The target is an RWP-RK domain-containing protein from the grass Eragrostis curvula, and the sequence used may represent one domain of it. The binding site is mostly helical, with hydrophobic side chains lying beside a stretch rich in acidic ones.

Target sequence: MAPGRRVCSPAWSDIHGLLHMRLNDAAAVLRISSTRLKLLCRRYGLARWPGKKIRSLNAKLEKLSEEAIDAREGTLQGAAARHPLGTIAQENGKVLDDLVAVYAQIESSVAEMRKFGGDGTMNLPANSGVPVFSGANN

The binder is a 117-residue nanobody (VHH). Starting sequence: QVQLQESGGGLVEAGGSLRLSCLGSGLVLIIKEMGWFRQAPGKEREFVASIMRLFGGTNYADSVKGRFTISRDNAKNTVYLQMSSLKPEDTAVYYCAGKLRYSYDVWGQGTQVTVSS

Co-folded model of the target and the binder:
Amino acid sequence: MAPGRRVCSPAWSDIHGLLHMRLNDAAAVLRISSTRLKLLCRRYGLARWPGKKIRSLNAKLEKLSEEAIDAREGTLQGAAARHPLGTIAQENGKVLDDLVAVYAQIESSVAEMRKFGGDGTMNLPANSGVPVFSGANN
Amino acid sequence: QVQLQESGGGLVEAGGSLRLSCLGSGLVLIIKEMGWFRQAPGKEREFVASIMRLFGGTNYADSVKGRFTISRDNAKNTVYLQMSSLKPEDTAVYYCAGKLRYSYDVWGQGTQVTVSS
């Protein structure tokens, strides 16, 4: 730990953008320890780091995207698709709904902590960049 | 089948701002990255900006860094290009495009942006 270092606590918006990462990697980006990140997240209302679950859901979405590309290529070549595109799209929708639910639960917990005495003097960034998920496909 | 449709182009004075939209429809799950490209008369089409599917980084051509911002609203299947501090050199037809695995294979029809001095 370097003497004389000045460190501002990360805002929730800074943490929110990193929730898909491993905890240690997110902490490194924020230039704080993993222990401090856990404590700060609990103060904001996030009880458990969700990175593994988010990455697992994203991996399912990537696999479905690959399957859809393969099915589309087969159809363009006149071959019967091995997985109907409608079925792939339905499963993609279900996985995406699960991912949205993960983020919705997190934001609900954060909002509730603010109501029950979460310190309003903590930086309360606008949620301007997150209607559902930045960069999510459907 | 997947389709992309641009909108929001128009005439704007130098220094002004414009927001382009790209609406995706159909089999949009095959698109792993969305990009904006532009083509001025007599010039080759050039990359402007791109955004990854979910947790994505963005990428910008040097000529637009700090002035343009790409963003995505997945509830609306829409990608945006917010253009600020516009210059006459930004005049072009702007295309949105979808990158499948390796290349931009899906293209919109384009929207004209004209920046007057």

Numbering runs sequentially along each chain and follows no antibody scheme. All structures and outcomes are computed predictions, and none has been tested experimentally.

In the starting complex, the binder's CDR1 lays Leu27, Leu29 and Ile30 against the target's helices, while Lys32 pairs with target glutamates. In CDR2, Arg53 hydrogen-bonds to target Ser65, and Phe55 rests on target His20, Ile54 and Asn58. Arg101 in CDR3 forms salt bridges with target Glu66, Asp70 and Glu73. Each variant is built on, and compared with, the best design so far, called the incumbent.

The Leu29→Ser variant's predicted affinity is much lower than the incumbent's. Leucine contacts target Leu64, Ala68 and Asn92, and its backbone hydrogen-bonds to Ser65. With serine, no reliable binding arrangement emerges, suggesting that a small polar group cannot replace this hydrophobic bulk.

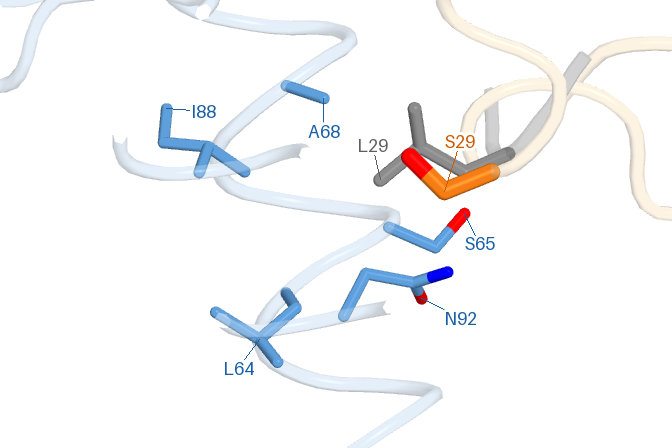
Leu29→Ser near target Leu64, Ala68 and Asn92, with the old side chain in gray, the new one in orange and target residues in blue. Dashes in these pictures mark polar contacts in a single prediction; the text counts only contacts that most of the models share.

The binder is changed by Ile30→Leu, and a large impairment of binding is predicted. Both isomers touch target Ala68, Ile69 and Arg72, but the binder repositions. Despite new contacts elsewhere, its Arg101 loses packing and a hydrogen bond with target Glu66, and its Phe55 leaves target Ile54. Isoleucine's branching may help set the register of the interface.

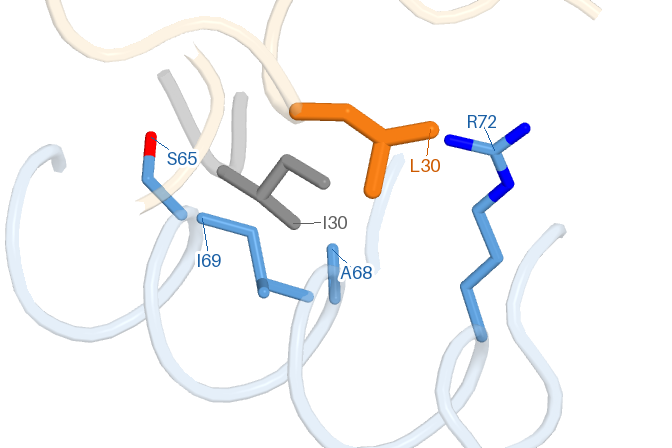
Ile30→Leu beside target Ala68, Ile69 and Arg72.

With Met52→Pro in CDR2, the binder's modelled hold on the target is tighter. Neither residue makes a lasting contact with the target, so direct interactions do not explain the gain. The pose changes, possibly because proline restricts the loop's backbone. This variant becomes the incumbent, and Pro52 is carried forward.

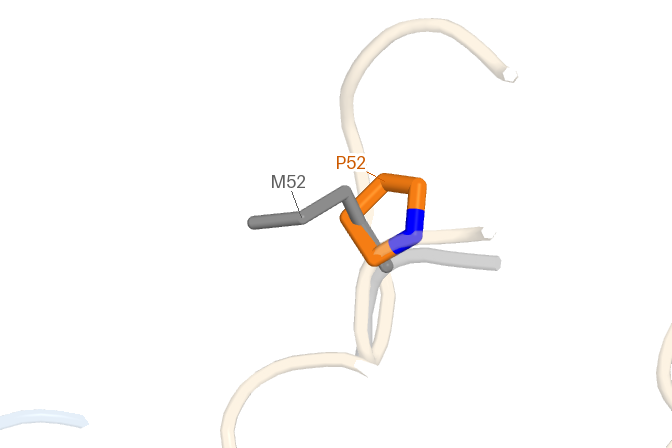
Met52→Pro, with no target residue near enough to be drawn.

One would expect the Leu54→Ile variant to bind much more weakly than the incumbent. This CDR2 leucine only grazes target Asn58, Leu61 and Leu99, whereas isoleucine sits against Asn58, Leu61 and Glu62. Closer contact alone does not account for the loss, although a wholly nonpolar group may be a poor neighbor for the glutamate.

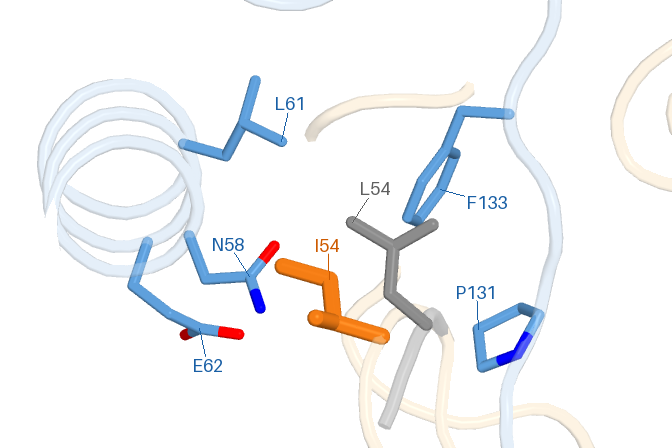
Leu54→Ile near target Asn58, Leu61 and Glu62, with the old binder overlaid on the new pose.

The Phe55→His variant's computed affinity is lower than the incumbent's. The binder shifts, and of phenylalanine's target partners, His20, Ile54 and Asn58, histidine retains only His20. The smaller, more polar ring probably covers this surface less well.

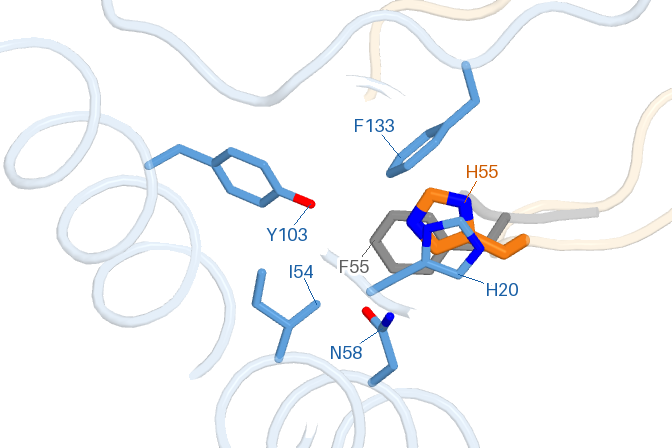
Phe55→His among target His20, Ile54 and Asn58.

Changing the binder by Leu29→Phe has essentially no net effect on predicted binding. The ring keeps target Ala68 and Asn92 and adds packing against Ser65, Ile88 and Ala89. As the pose adjusts, however, the backbone hydrogen bond to Ser65 disappears, binder Ile30 leaves target Arg72, and binder Lys32 loses its salt bridge to target Glu62. Gains and losses seem to cancel, and Leu29 stays.

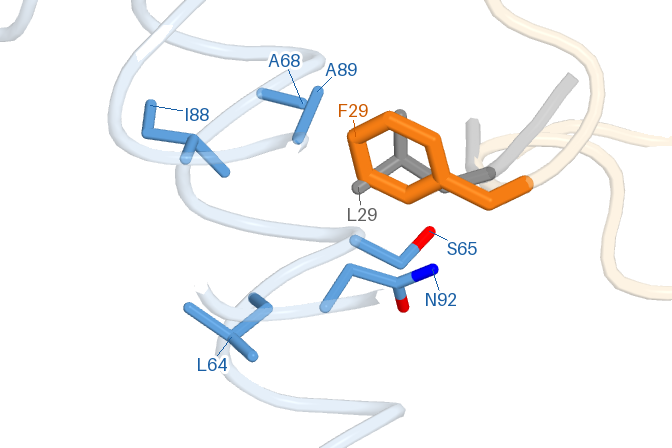
Leu29→Phe beside target Ser65, Ala68, Ile88, Ala89 and Asn92.

Phe55→Asn loosens the binder's modelled hold. Like histidine, asparagine keeps target His20 but gives up Ile54 and Asn58. The displaced binder brings its Leu54 against target Glu62, which apparently does not make up for the missing ring.

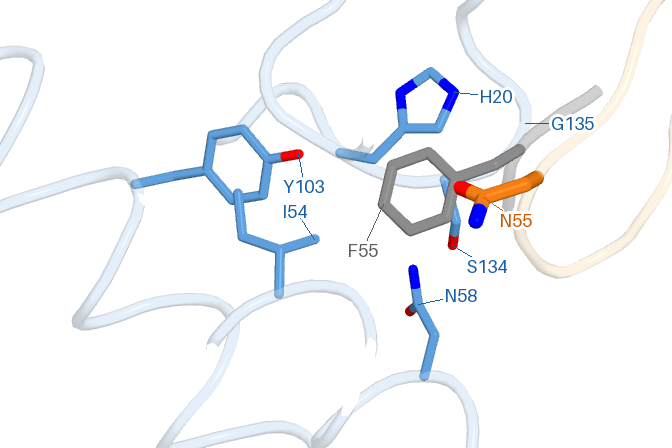
Phe55→Asn near target His20, Ile54 and Asn58.

The Lys32→His variant is expected to bind far more weakly than the incumbent. Lysine bridges target Glu62 and Glu66, while histidine, in an altered pose, offers hydrogen bonds to Ser65 and Glu66. Shorter and mostly uncharged at neutral pH, it seems a poor substitute between two carboxylates.

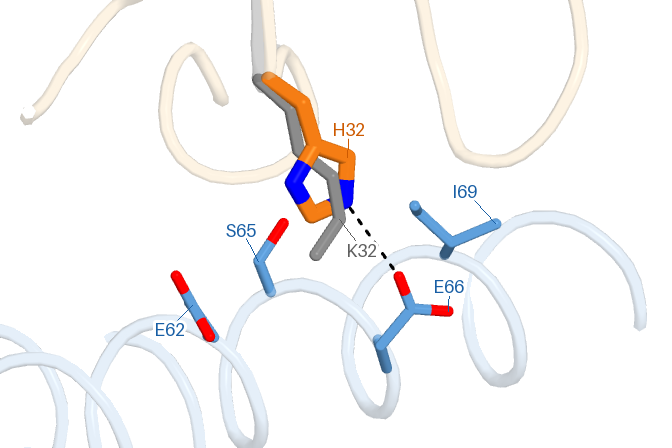
Lys32→His near target Glu62, Ser65 and Glu66, with the old binder overlaid on the new pose.

For Phe55→Trp, predicted affinity is lower than the incumbent's. Tryptophan keeps target His20 and Asn58 but trades Ile54 for Phe133, and the shifted binder sets its Leu54 against target Asn58 and Glu62. All three replacements of Phe55 lose target Ile54, suggesting that fit matters more here than size or aromaticity alone.

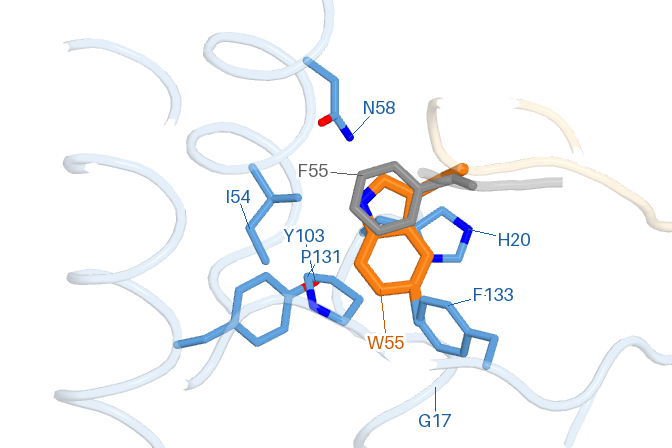
Phe55→Trp among target His20, Ile54, Asn58 and Phe133.

The binder is changed by Arg101→Lys, and computed binding is severely impaired. In the incumbent, arginine forms salt bridges with target Glu66 and Asp70, hydrogen-bonds to the Glu66 backbone and lies against Glu66 and Ile69. The lysine variant cannot be placed with confidence. Charge alone appears insufficient without arginine's reach and multiple hydrogen-bond donors.

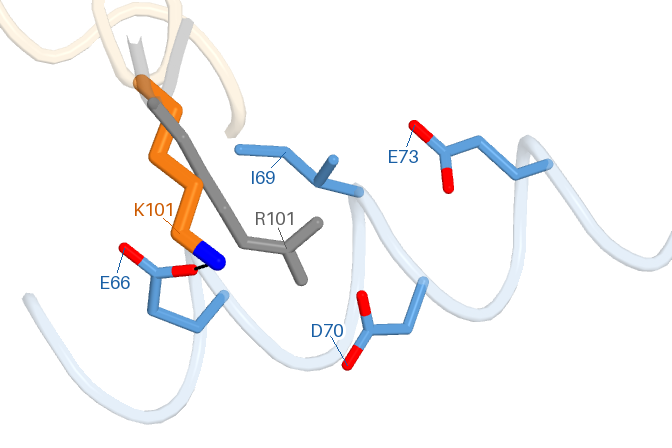
Arg101→Lys facing target Glu66, Ile69, Asp70 and Glu73.

With Lys32→Met, the modelled hold is far looser. Methionine approximates lysine's length but cannot form its salt bridges to target Glu62 and Glu66, and no dependable pose is found. Together with the histidine result, this points to a need for positive charge.

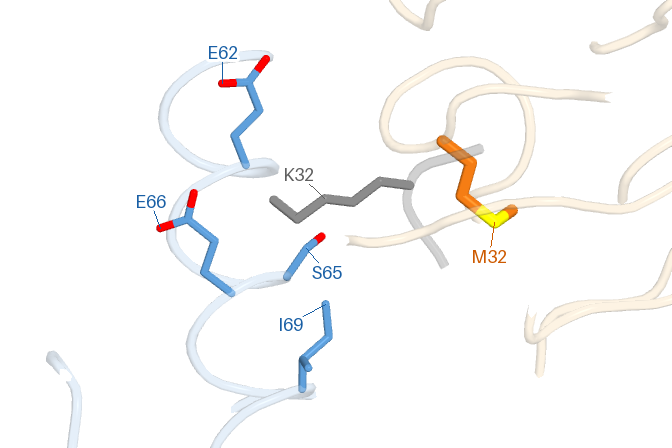
Lys32→Met near target Glu62, Ser65 and Glu66.

One would expect the Leu100→Val variant to bind about as tightly as the incumbent. This CDR3 leucine merely brushes target Ile69 and Arg72. Valine settles against Ile69, but the binder moves and its Arg101 no longer packs against target Glu66. The exchange looks even, and Leu100 is retained.

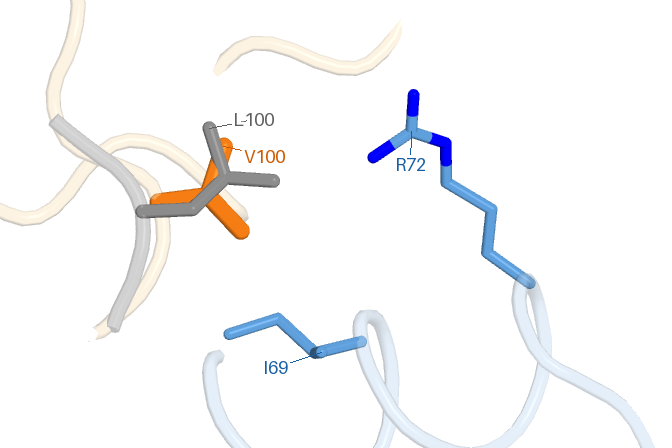
Leu100→Val near target Ile69 and Arg72, with the old binder overlaid on the new pose.

The Arg53→Tyr variant's predicted affinity falls below the incumbent's. Arginine, which in the incumbent hydrogen-bonds to target Asn92, gives way to a ring that only skims Leu96 in a changed pose. The lost polar link is a plausible cause.

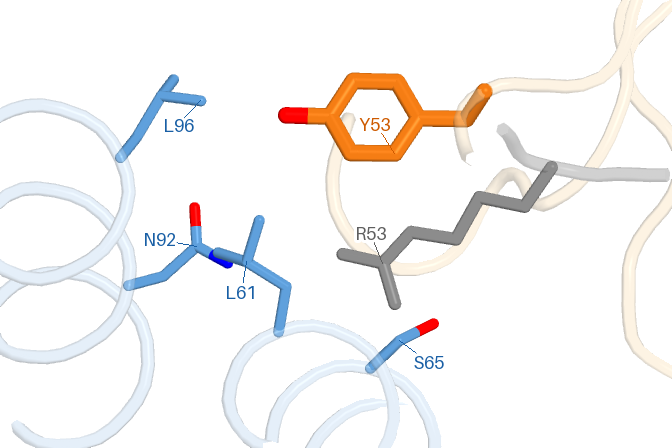
Arg53→Tyr among target Leu61, Ser65, Asn92 and Leu96.

Changing the binder by Arg101→Asn strongly impairs predicted binding. Short, neutral asparagine cannot reproduce the salt bridges to target Glu66 and Asp70, and the complex has no credible arrangement. As with lysine, the result implies a need for arginine's long, charged side chain and guanidinium tip.

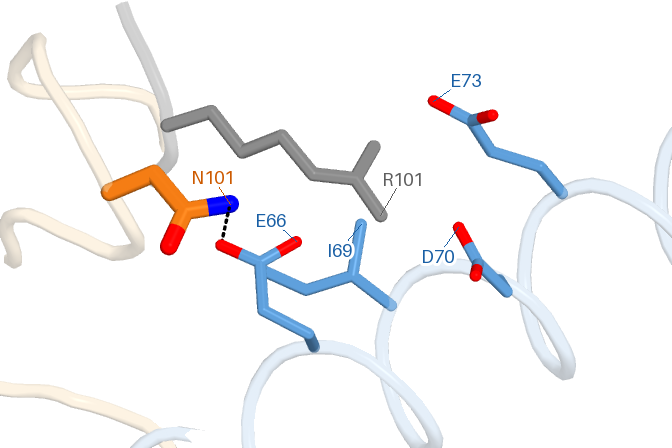
Arg101→Asn facing target Glu66, Ile69, Asp70 and Glu73.

Leu54→Thr tightens the binder's modelled hold. Where leucine grazes the surface, threonine rests against target Asn58 and Glu62. Isoleucine also reaches these residues and is likewise β-branched, so threonine's advantage probably lies in its smaller size or its polarity. The interface also rearranges. Binder Leu29 gains target Ala89, binder Lys32 gains target Ser65, and binder Arg53 hydrogen-bonds to the backbone of target Leu61. Binder Phe55 abandons its packing on target His20, Ile54 and Asn58 for a hydrophobic patch of Leu61, Leu96, Leu99, Val100 and Tyr103. This variant becomes the incumbent.

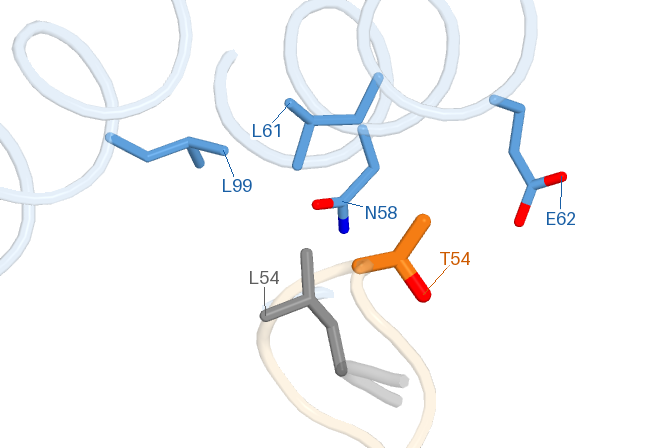
Leu54→Thr beside target Asn58, Leu61, Glu62 and Leu99.

The best design overall carries Met52→Pro + Leu54→Thr. It is predicted to bind far better than the starting nanobody, although confidence in its modelled interface is only moderate.

Final sequence: QVQLQESGGGLVEAGGSLRLSCLGSGLVLIIKEMGWFRQAPGKEREFVASIPRTFGGTNYADSVKGRFTISRDNAKNTVYLQMSSLKPEDTAVYYCAGKLRYSYDVWGQGTQVTVSS

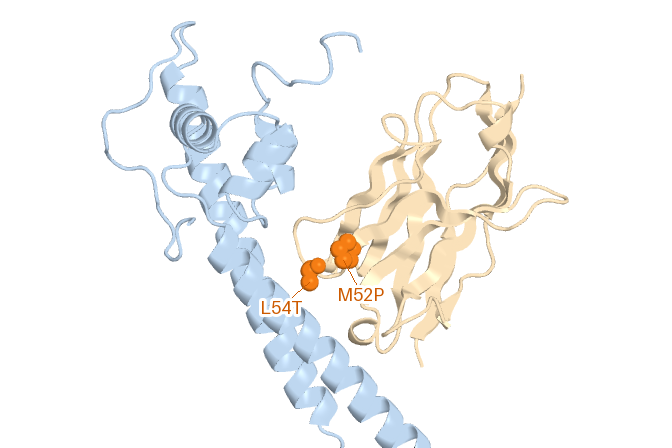
The final complex, with the target in pale blue, the binder in pale orange and the Met52→Pro + Leu54→Thr side chains as orange spheres.

Against this target, the predictions favor positive charges matched to its acidic helix: binder Lys32 for target Glu62 and Glu66, and binder Arg101 for target Glu66, Asp70 and Glu73. They also favor hydrophobic CDR1 side chains, with leucine or phenylalanine at position 29 against target Ala68 and Asn92, and isoleucine at position 30 against target Ala68, Ile69 and Arg72. Position 100 accepts leucine or valine.

In CDR2, the predictions favor proline at 52, a hydrogen-bonding arginine at 53, a small polar threonine at 54 and phenylalanine at 55, although alternatives at 55 were examined only before the ring moved to its hydrophobic patch. They argue against removing charge at 32 or 101, placing a small polar residue at 29, and replacing Arg53 with tyrosine or Phe55 with histidine, asparagine or tryptophan. Conservative swaps also call for caution, since Ile30→Leu, Leu54→Ile and Arg101→Lys each carry a large predicted cost.